# Antibody Fv variants against an AlpA family phage regulatory protein

The target is a bacterial AlpA family phage regulatory protein.

Target sequence: MAQRKPSFPEFGFVRLPQILACIPICESAWWEGCRTGRYPKPVKLGPRTTAWRVEDIRELIERLGNGEANVR

Starting Fv, with VH and VL each numbered sequentially: VH: QVQLVQSGAEVKKPGASVKVSCKASGYTFTDYDMNWVRQAPRQGLEWMGMIIPDFGWTRYAQKFKDRVTMTRDTSTSTVYMELSSLRSEDTAVYYCARMFYDKDDDEPSGYWGQGTLVTVSS VL: DIVMTQTPLSLSVTPGQPASISCRSSESLVDDDDDQDLYWYLHKPGQPPQLLIYLASNRFSGVPDRFSGSGSGTDFTLKISRVEAEDVGVYYCMQALEWPLTFGGGTKVEIK

Co-folded model of the target and the binder:
């Protein structure tokens, strides 16, 4: 069967496991960053589904890679 | 340890508004959405809407969309539900409930406030 | 909106005997993670609703193992293997696949 942690999509939305595969921090640190504005705010796609826009995550990854942000 | 404590019972006249508060404690207030559910006498449970306290985002059931406003105050860990243009059929017990948020992919939340009776009488 | 239909409307059960409650949804409740977005609540008079079962078949923390949920798609069942006096109340199913959240009409369980 296909693996549970799929590759980062080119566009659309990603859920938290996909983000943490690309930005290796703990879940609580991620949520704290969302809360404080360090990381992009999520969107609710349904009652049980929270996701992030791929473009927002790509922008964050670029800033992290360029030394213009840090994970903490 | 998690507690949701609601404001006390209210009696209102038709056409008035009511604002019910729900104060959260024992957890990180901004990590979970907050839902409002009501039950009129001899009726079932009816979802009214939700708010994401971290962002202030709301979603309302269509039936209430034009009369309900949900807000929060993160400094006091409190959510509010205001229902305007009250009618006798709005007489109900109103609950706040922490039901879901997809933060940890674990067990859902099952914490409810004690309920607030709102009576609308002419 | 997803319509939730519960049967029966009421049950009168001899203590220690089993009870079974059916819930049907107007649409499949299978989500993108293959979970069944179906929840069971018990509402006792004078208390807030309490969660019993989540995702169709998982018991919530502290819920006795005499409660079990089963089913998939559109057809779900809550079973109580041996009804006790403390189990009296109105049982509701609820779907959480999409907004608005919707509840079944309720099943009142009484001891005879």
């Amino acid at each position: 069967m296909a693996q549970r942690k799929p590759s980062f999509p080119e566009f659309g939305f990603v859920r938290l496991p996909q983000i943490l595969a690309c930005i290796p921090i703990c879940e609580s640190a991620w949520w704290e960053g969302c809360r404080t504005g360090r990381y992009p705010k999520p969107v609710k796609l349904g009652p049980r589904t929270t996701a992030w826009r791929v473009e927002d995550i790509r922008e964050l990854i670029e800033r992290l890679g360029n030394g213009e942000a840090n994970v903490r | 340890q998690v507690q949701l404590v609601q404001s006390g019972a209210e009696v209102k006249k038709p056409g008035a508004s009511v604002k019910v508060s729900c104060k959260a404690s024992g957890y990180t207030f901004t990590d979970y959405d907050m839902n409002w559910v009501r039950q009129a006498p001899r009726q079932g449970l009816e979802w009214m809407g939700m708010i994401i306290p971290d962002f202030g985002w709301t979603r309302y059931a269509q039936k209430f969309k034009d009369r309900v406003t949900m807000t929060r105050d993160t400094s006091t860990s409190t959510v509010y539900m205001e229902l305007s243009s009250l009618r006798s059929e709005d007489t109900a017990v109103y609950y706040c409930a922490r039901m879901f948020y997809d933060k940890d992919d674990d067990e859902p939340s099952g914490y409810w406030g004690q309920g607030t009776l709102v009576t609308v009488s002419s | 909106d997803i319509v939730m239909t519960q049967t029966p409307l009421s049950l009168s059960v001899t203590p220690g005997q089993p009870a079974s409650i059916s819930c049907r949804s107007s649409e499949s409740l299978v989500d993108d993670d293959d979970d069944q977005d179906l929840y069971w609540y018990l509402h006792k008079p004078g208390q807030p609703p309490q969660l019993l079962i989540y995702l169709a078949s998982n018991r919530f923390s502290g819920v006795p193992d005499r409660f079990s949920g089963s089913g998939s798609g559109t057809d779900f069942t809550l079973k109580i293997s041996r009804v006790e006096a403390e189990d009296v109340g109105v049982y509701y199913c609820m779907q959480a696949l999409e907004w608005p959240l919707t509840f079944g009409g309720g099943t009142k369980v009484e001891i005879k």

Nothing here is measured: the structures and the effects on binding are all computed predictions.

## VL W99→L

With VL W99→L, affinity for the target will probably decrease. In the parent sequence, this CDR-L3 tryptophan lies against target K44, G46 and P47. The mutant cannot be placed on the target with confidence, so its contacts are unknown, but leucine may be too small to cover the same stretch. The tryptophan stays.

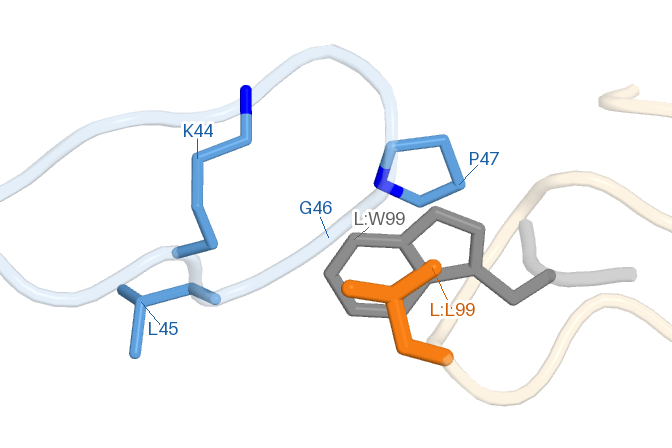
VL W99→L, with the old side chain in gray, the new one in orange, and target K44, L45, G46 and P47 in blue. The close-ups each come from a single predicted structure, whose polar contacts are dashed; some don't hold up in repeat predictions, and the text doesn't count them.

## VL D33→K

In the VL D33→K mutant, the predicted interaction with the target is roughly preserved. The CDR-L1 aspartate forms a salt bridge with target R15, whereas lysine puts a positive charge near target R15 and R48. VH D33 also loses its salt bridge to target K44, and VL A96 its contact with target R48. New salt bridges, from VL D32 to target R15 and from VH D106 to target R48, may compensate. The mutation is not kept.

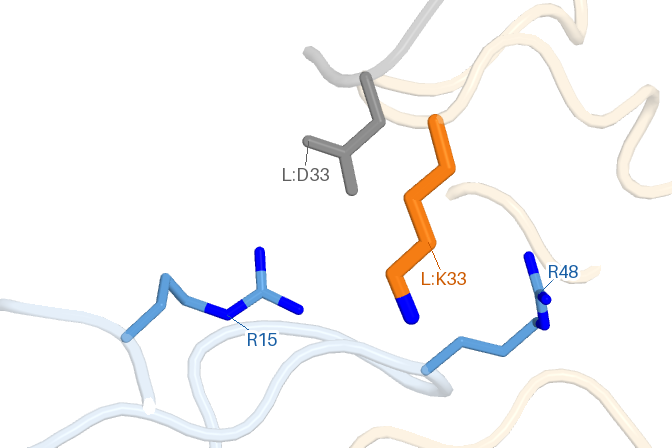
VL D33→K beside target R15 and R48.

## VH D31→R

Given VH D31→R, the mutant is expected to surpass the parent sequence in binding the target. The CDR-H1 aspartate pairs with target R35. Arginine instead forms a salt bridge with target E27 and rests against target W31, both helical residues. Its long side chain offers packing surface as well as charge, which probably outweighs the lost pairing. This mutant becomes the parent sequence.

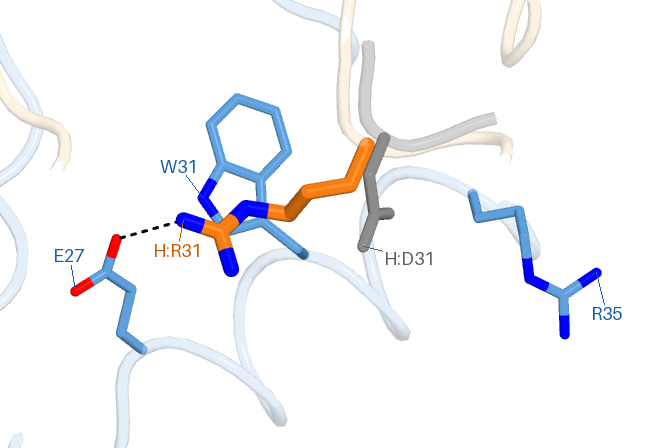
VH D31→R with target E27, W31 and R35.

## VL L55→F

VL L55→F is expected to lower affinity for the target sharply. The CDR-L2 leucine only grazes target R48, while phenylalanine presses against it. Elsewhere, VH T30 loses contact with target R35, VH F100 with target P47, and VH D33 no longer pairs with target K44. The larger ring may shift the whole Fv on the target. Leucine is retained.

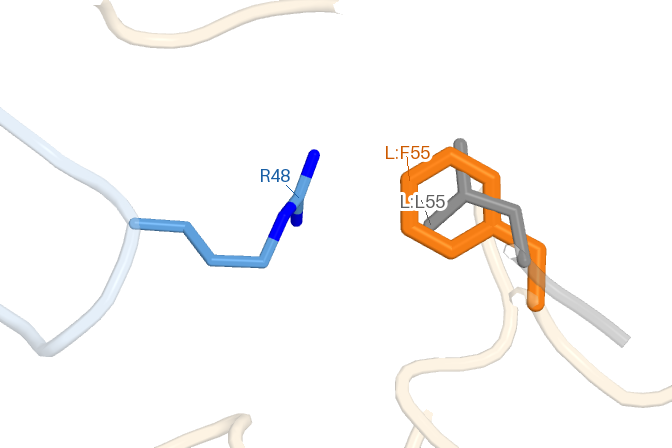
VL L55→F next to target R48.

## VH K103→D

Compared with the parent sequence, VH K103→D produces looser predicted binding. This CDR-H3 lysine lies along target R15 and R48, despite the like charge of R15. It also hydrogen bonds to target T49 and, backbone to backbone, to target R48.

Aspartate sits instead against target L16 and E27, close to the negative charge of E27. VH R31 loses its contact with target W31, VH D33 its salt bridge to target K44, and VH Y101 its backbone hydrogen bond to target R48. The lysine's fit appears to matter more than the repulsion it incurs, and it stays.

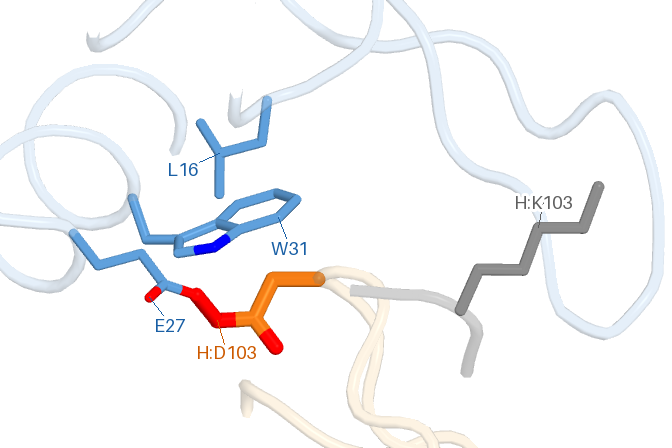
VH K103→D with target L16, E27 and W31, the old binder laid onto the new pose.

## VH D104→Y

With VH D104→Y, the modelled association with the target seems to deteriorate. Both side chains touch target R15 and P17, but tyrosine replaces the salt bridge to R15 with a hydrogen bond. Its CDR-H3 neighbours suffer too: VH D102 loses its salt bridge to target K44, and VH K103 gives up packing with target R15 and bonding to T49 while nearing the charge of R48. A small acid probably seats this loop better, and the parent sequence is unchanged.

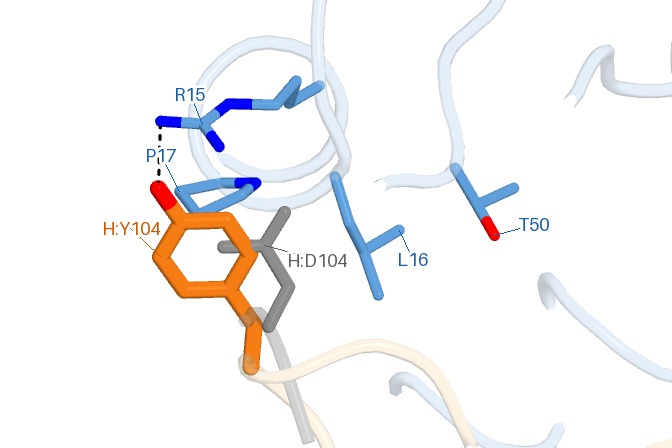
VH D104→Y among target R15, L16, P17 and T50.

## VH D54→A

With VH D54→A, affinity for the target will probably increase. The CDR-H2 aspartate touches target R35 without forming a salt bridge. Alanine keeps that contact, and neighbouring VH F55 now reaches target C34. A smaller, neutral side chain may let the loop settle against the helix without the cost of stripping water from a carboxylate. The mutation joins VH D31→R in the parent sequence.

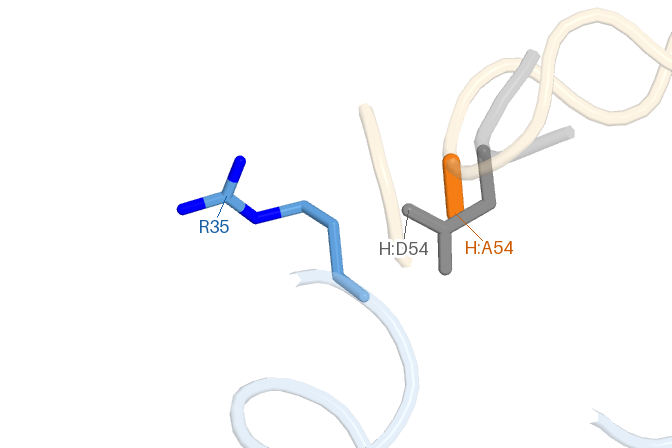
VH D54→A beside target R35.

## VH A54→F

In the VH A54→F mutant, the predicted interaction with the target is greatly weakened. Alanine touches only target R35, whereas phenylalanine spreads over target C34, R35, K41 and P42. Meanwhile VH T30 loses contact with target R35, VH F55 with target C34, and VH W57 with target K41. The ring seems to displace its neighbours from a surface they already cover. Alanine is retained.

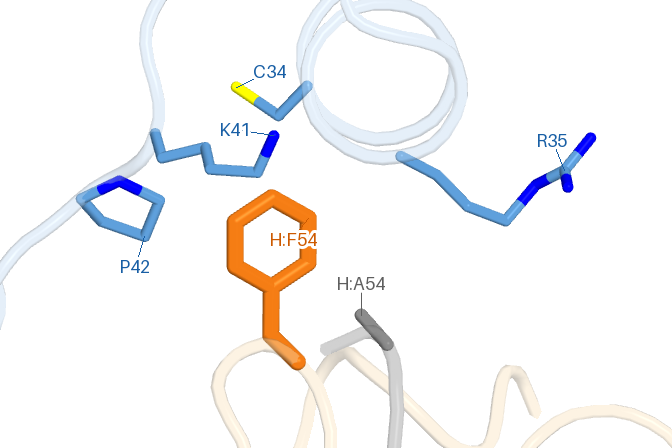
VH A54→F with target C34, R35, K41 and P42.

## VH F100→M

Given VH F100→M, the mutant is expected to roughly equal the parent sequence in binding the target. The CDR-H3 phenylalanine rests on target P47 and R48, which methionine only brushes. The contacts do not explain why the reduced packing costs so little. Phenylalanine stays.

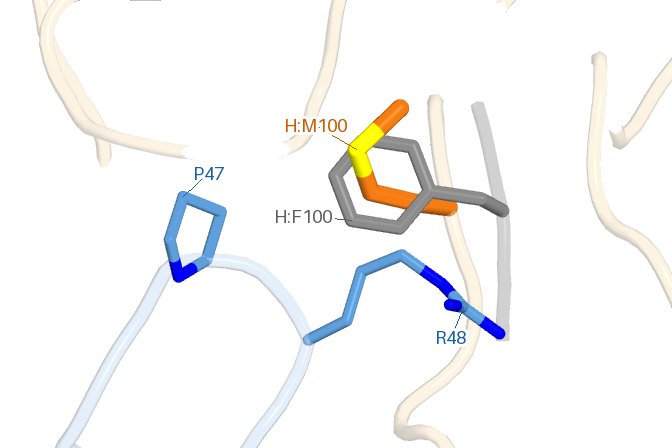
VH F100→M next to target P47 and R48.

## VL W99→F

VL W99→F is expected to lower affinity for the target. Phenylalanine meets target K44, G46 and P47 just as tryptophan does, so no lost partner accounts for the drop. Since leucine also falls short here, the breadth of the indole ring is probably what matters. The mutation is not carried forward.

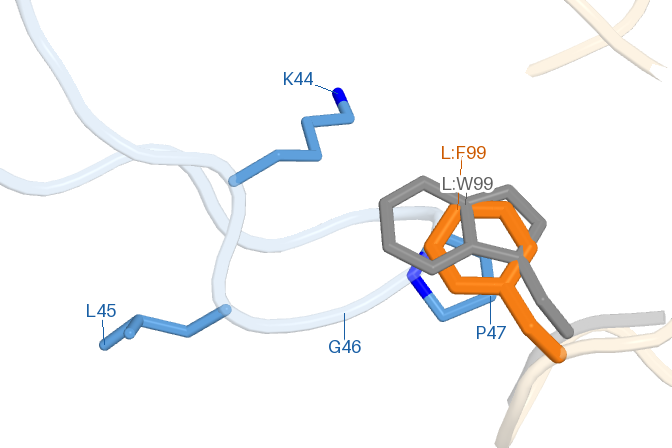
VL W99→F against target K44, L45, G46 and P47.

## VH D102→F

Compared with the parent sequence, VH D102→F produces much looser predicted binding. The CDR-H3 aspartate forms a salt bridge with target K44 and hydrogen bonds with target T50, including its backbone. Phenylalanine cannot make these bonds and lies against target W31 and T50 instead.

VH D33 also stops pairing with target K44, VH K103 loses its packing with target R15 and its backbone bond to R48, and VH D104 ends up against the like-charged target E27. The aspartate appears to anchor the loop to the target's strands, and it is kept.

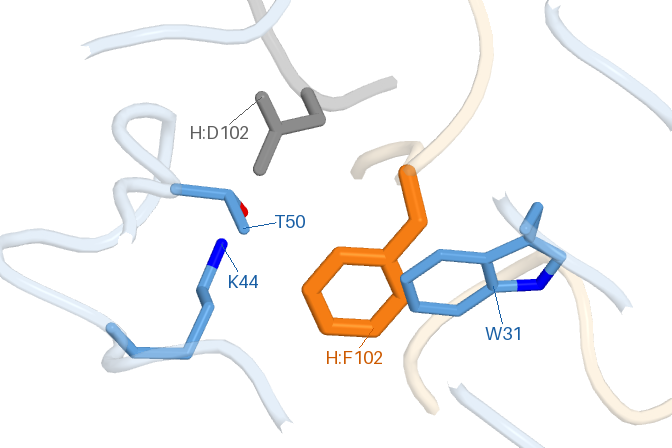
VH D102→F with target W31, K44 and T50, the old binder laid onto the new pose.

## VH D104→Y with VH A54 present

With VH D104→Y in a parent sequence that now carries VH A54, the modelled association again seems to deteriorate. Tyrosine still touches target R15 and P17 and trades the R15 salt bridge for a hydrogen bond. VH D102 gains packing with target T50, but both it and VH D33 lose their salt bridges to target K44, and VH K103 no longer rests on target R15. The repeat suggests that the preference for aspartate holds in either background, and aspartate stays.

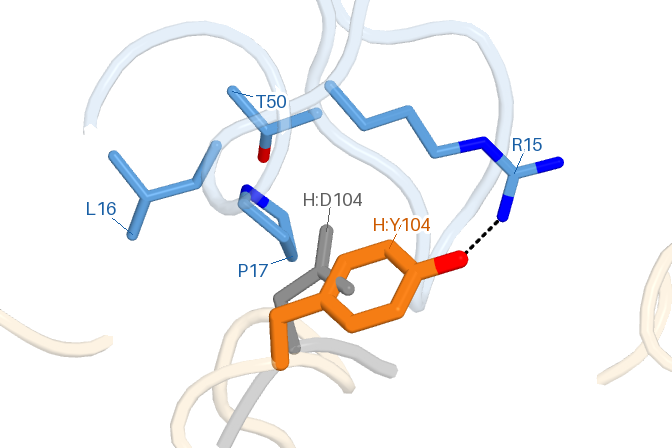
VH D104→Y with target R15, L16, P17 and T50.

## VH Y101→E

With VH Y101→E, affinity for the target will probably increase. In the parent sequence, this CDR-H3 tyrosine has only a glancing contact with target R48. Glutamate engages the same arginine through a salt bridge and a backbone hydrogen bond. The added charge complementarity is the likely source of the gain, and this mutant becomes the parent sequence.

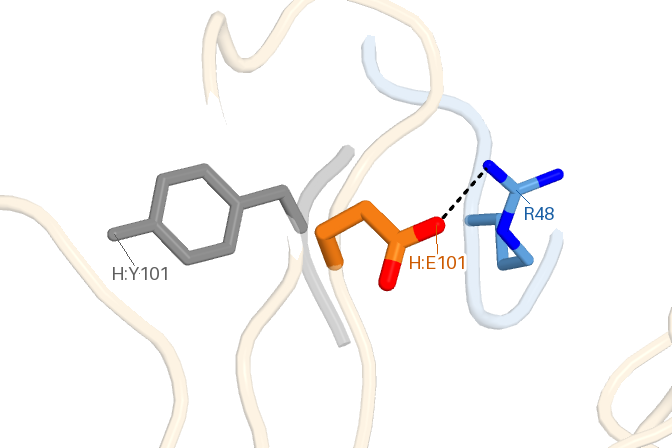
VH Y101→E beside target R48.

## VL L55→F with VH A54 and E101 present

In this VL L55→F mutant, the predicted interaction with the target is weakened, though less severely than in the earlier background. Phenylalanine again turns a marginal contact with target R48 into direct packing. VH E101 loses its salt bridge to that arginine, VH D102 loses its own to target K44, and VH D105 replaces VH D106 near the like charge of target E27. Extra bulk here seems to disturb contacts elsewhere in both backgrounds. Leucine is retained.

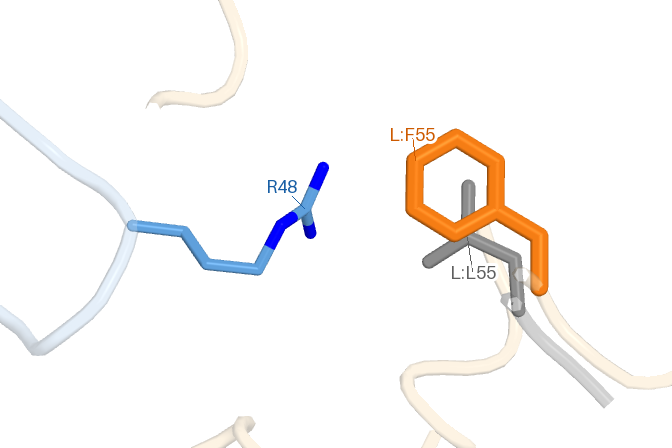
VL L55→F alongside target R48.

## VL L97→V

Given VL L97→V, the mutant is expected to bind the target about as well as the parent sequence. Leucine and valine each scarcely reach target P47, so this CDR-L3 side chain probably contributes little. The parent sequence is unchanged.

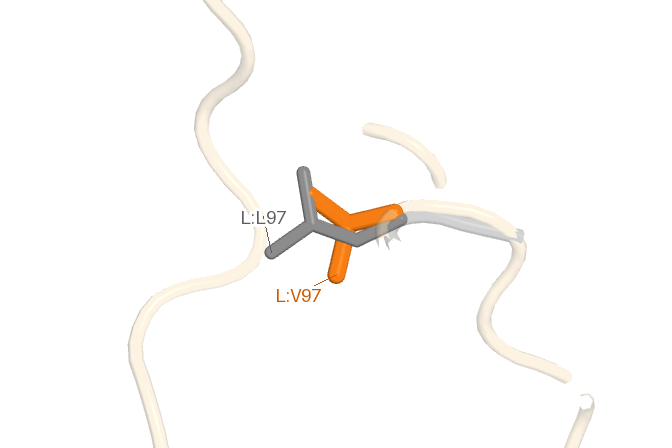
VL L97→V, with no target residue close enough to be drawn.

## The combined design: VH D31→R, D54→A and Y101→E

The best design carries these three VH mutations and the starting VL. It is predicted to bind far better than the starting Fv, and its interface is modelled with confidence.

Final sequence: VH: QVQLVQSGAEVKKPGASVKVSCKASGYTFTRYDMNWVRQAPRQGLEWMGMIIPAFGWTRYAQKFKDRVTMTRDTSTSTVYMELSSLRSEDTAVYYCARMFEDKDDDEPSGYWGQGTLVTVSS VL: DIVMTQTPLSLSVTPGQPASISCRSSESLVDDDDDQDLYWYLHKPGQPPQLLIYLASNRFSGVPDRFSGSGSGTDFTLKISRVEAEDVGVYYCMQALEWPLTFGGGTKVEIK

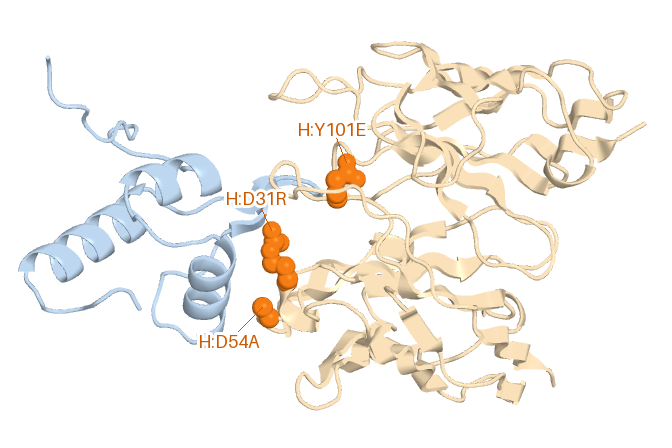
The final complex, with the target in pale blue, the Fv in pale orange, and the side chains that differ from the start as orange spheres.

## What this target wants from a binder

The predictions favor acids placed to meet the target's basic residues. Target R48 pairs with VH E101, VL D31 and VL D37, and hydrogen bonds to VL Y39. Target K44 pairs with VH D33 and VH D102, and target R15 with VH D104 and the more tolerant VL D33. Long basic side chains are preferred over aspartate at VH 31, where arginine reaches target E27 and W31, and at VH 103, where lysine fits against target R15, R48 and T49.

For packing, the models favor tryptophan at VL 99, over target K44, G46 and P47. A small, neutral residue suits VH 54, apparently leaving room for the aromatic VH F55 and VH W57 around target C34, K41 and P42. VH 100 tolerates methionine, and VL 97 valine.

The predictions argue against shrinking VL W99, reversing the charge of VH K103, replacing VH D102 or VH D104 with aromatics, and putting phenylalanine at VH 54 or VL 55, where added local packing comes with lost contacts elsewhere.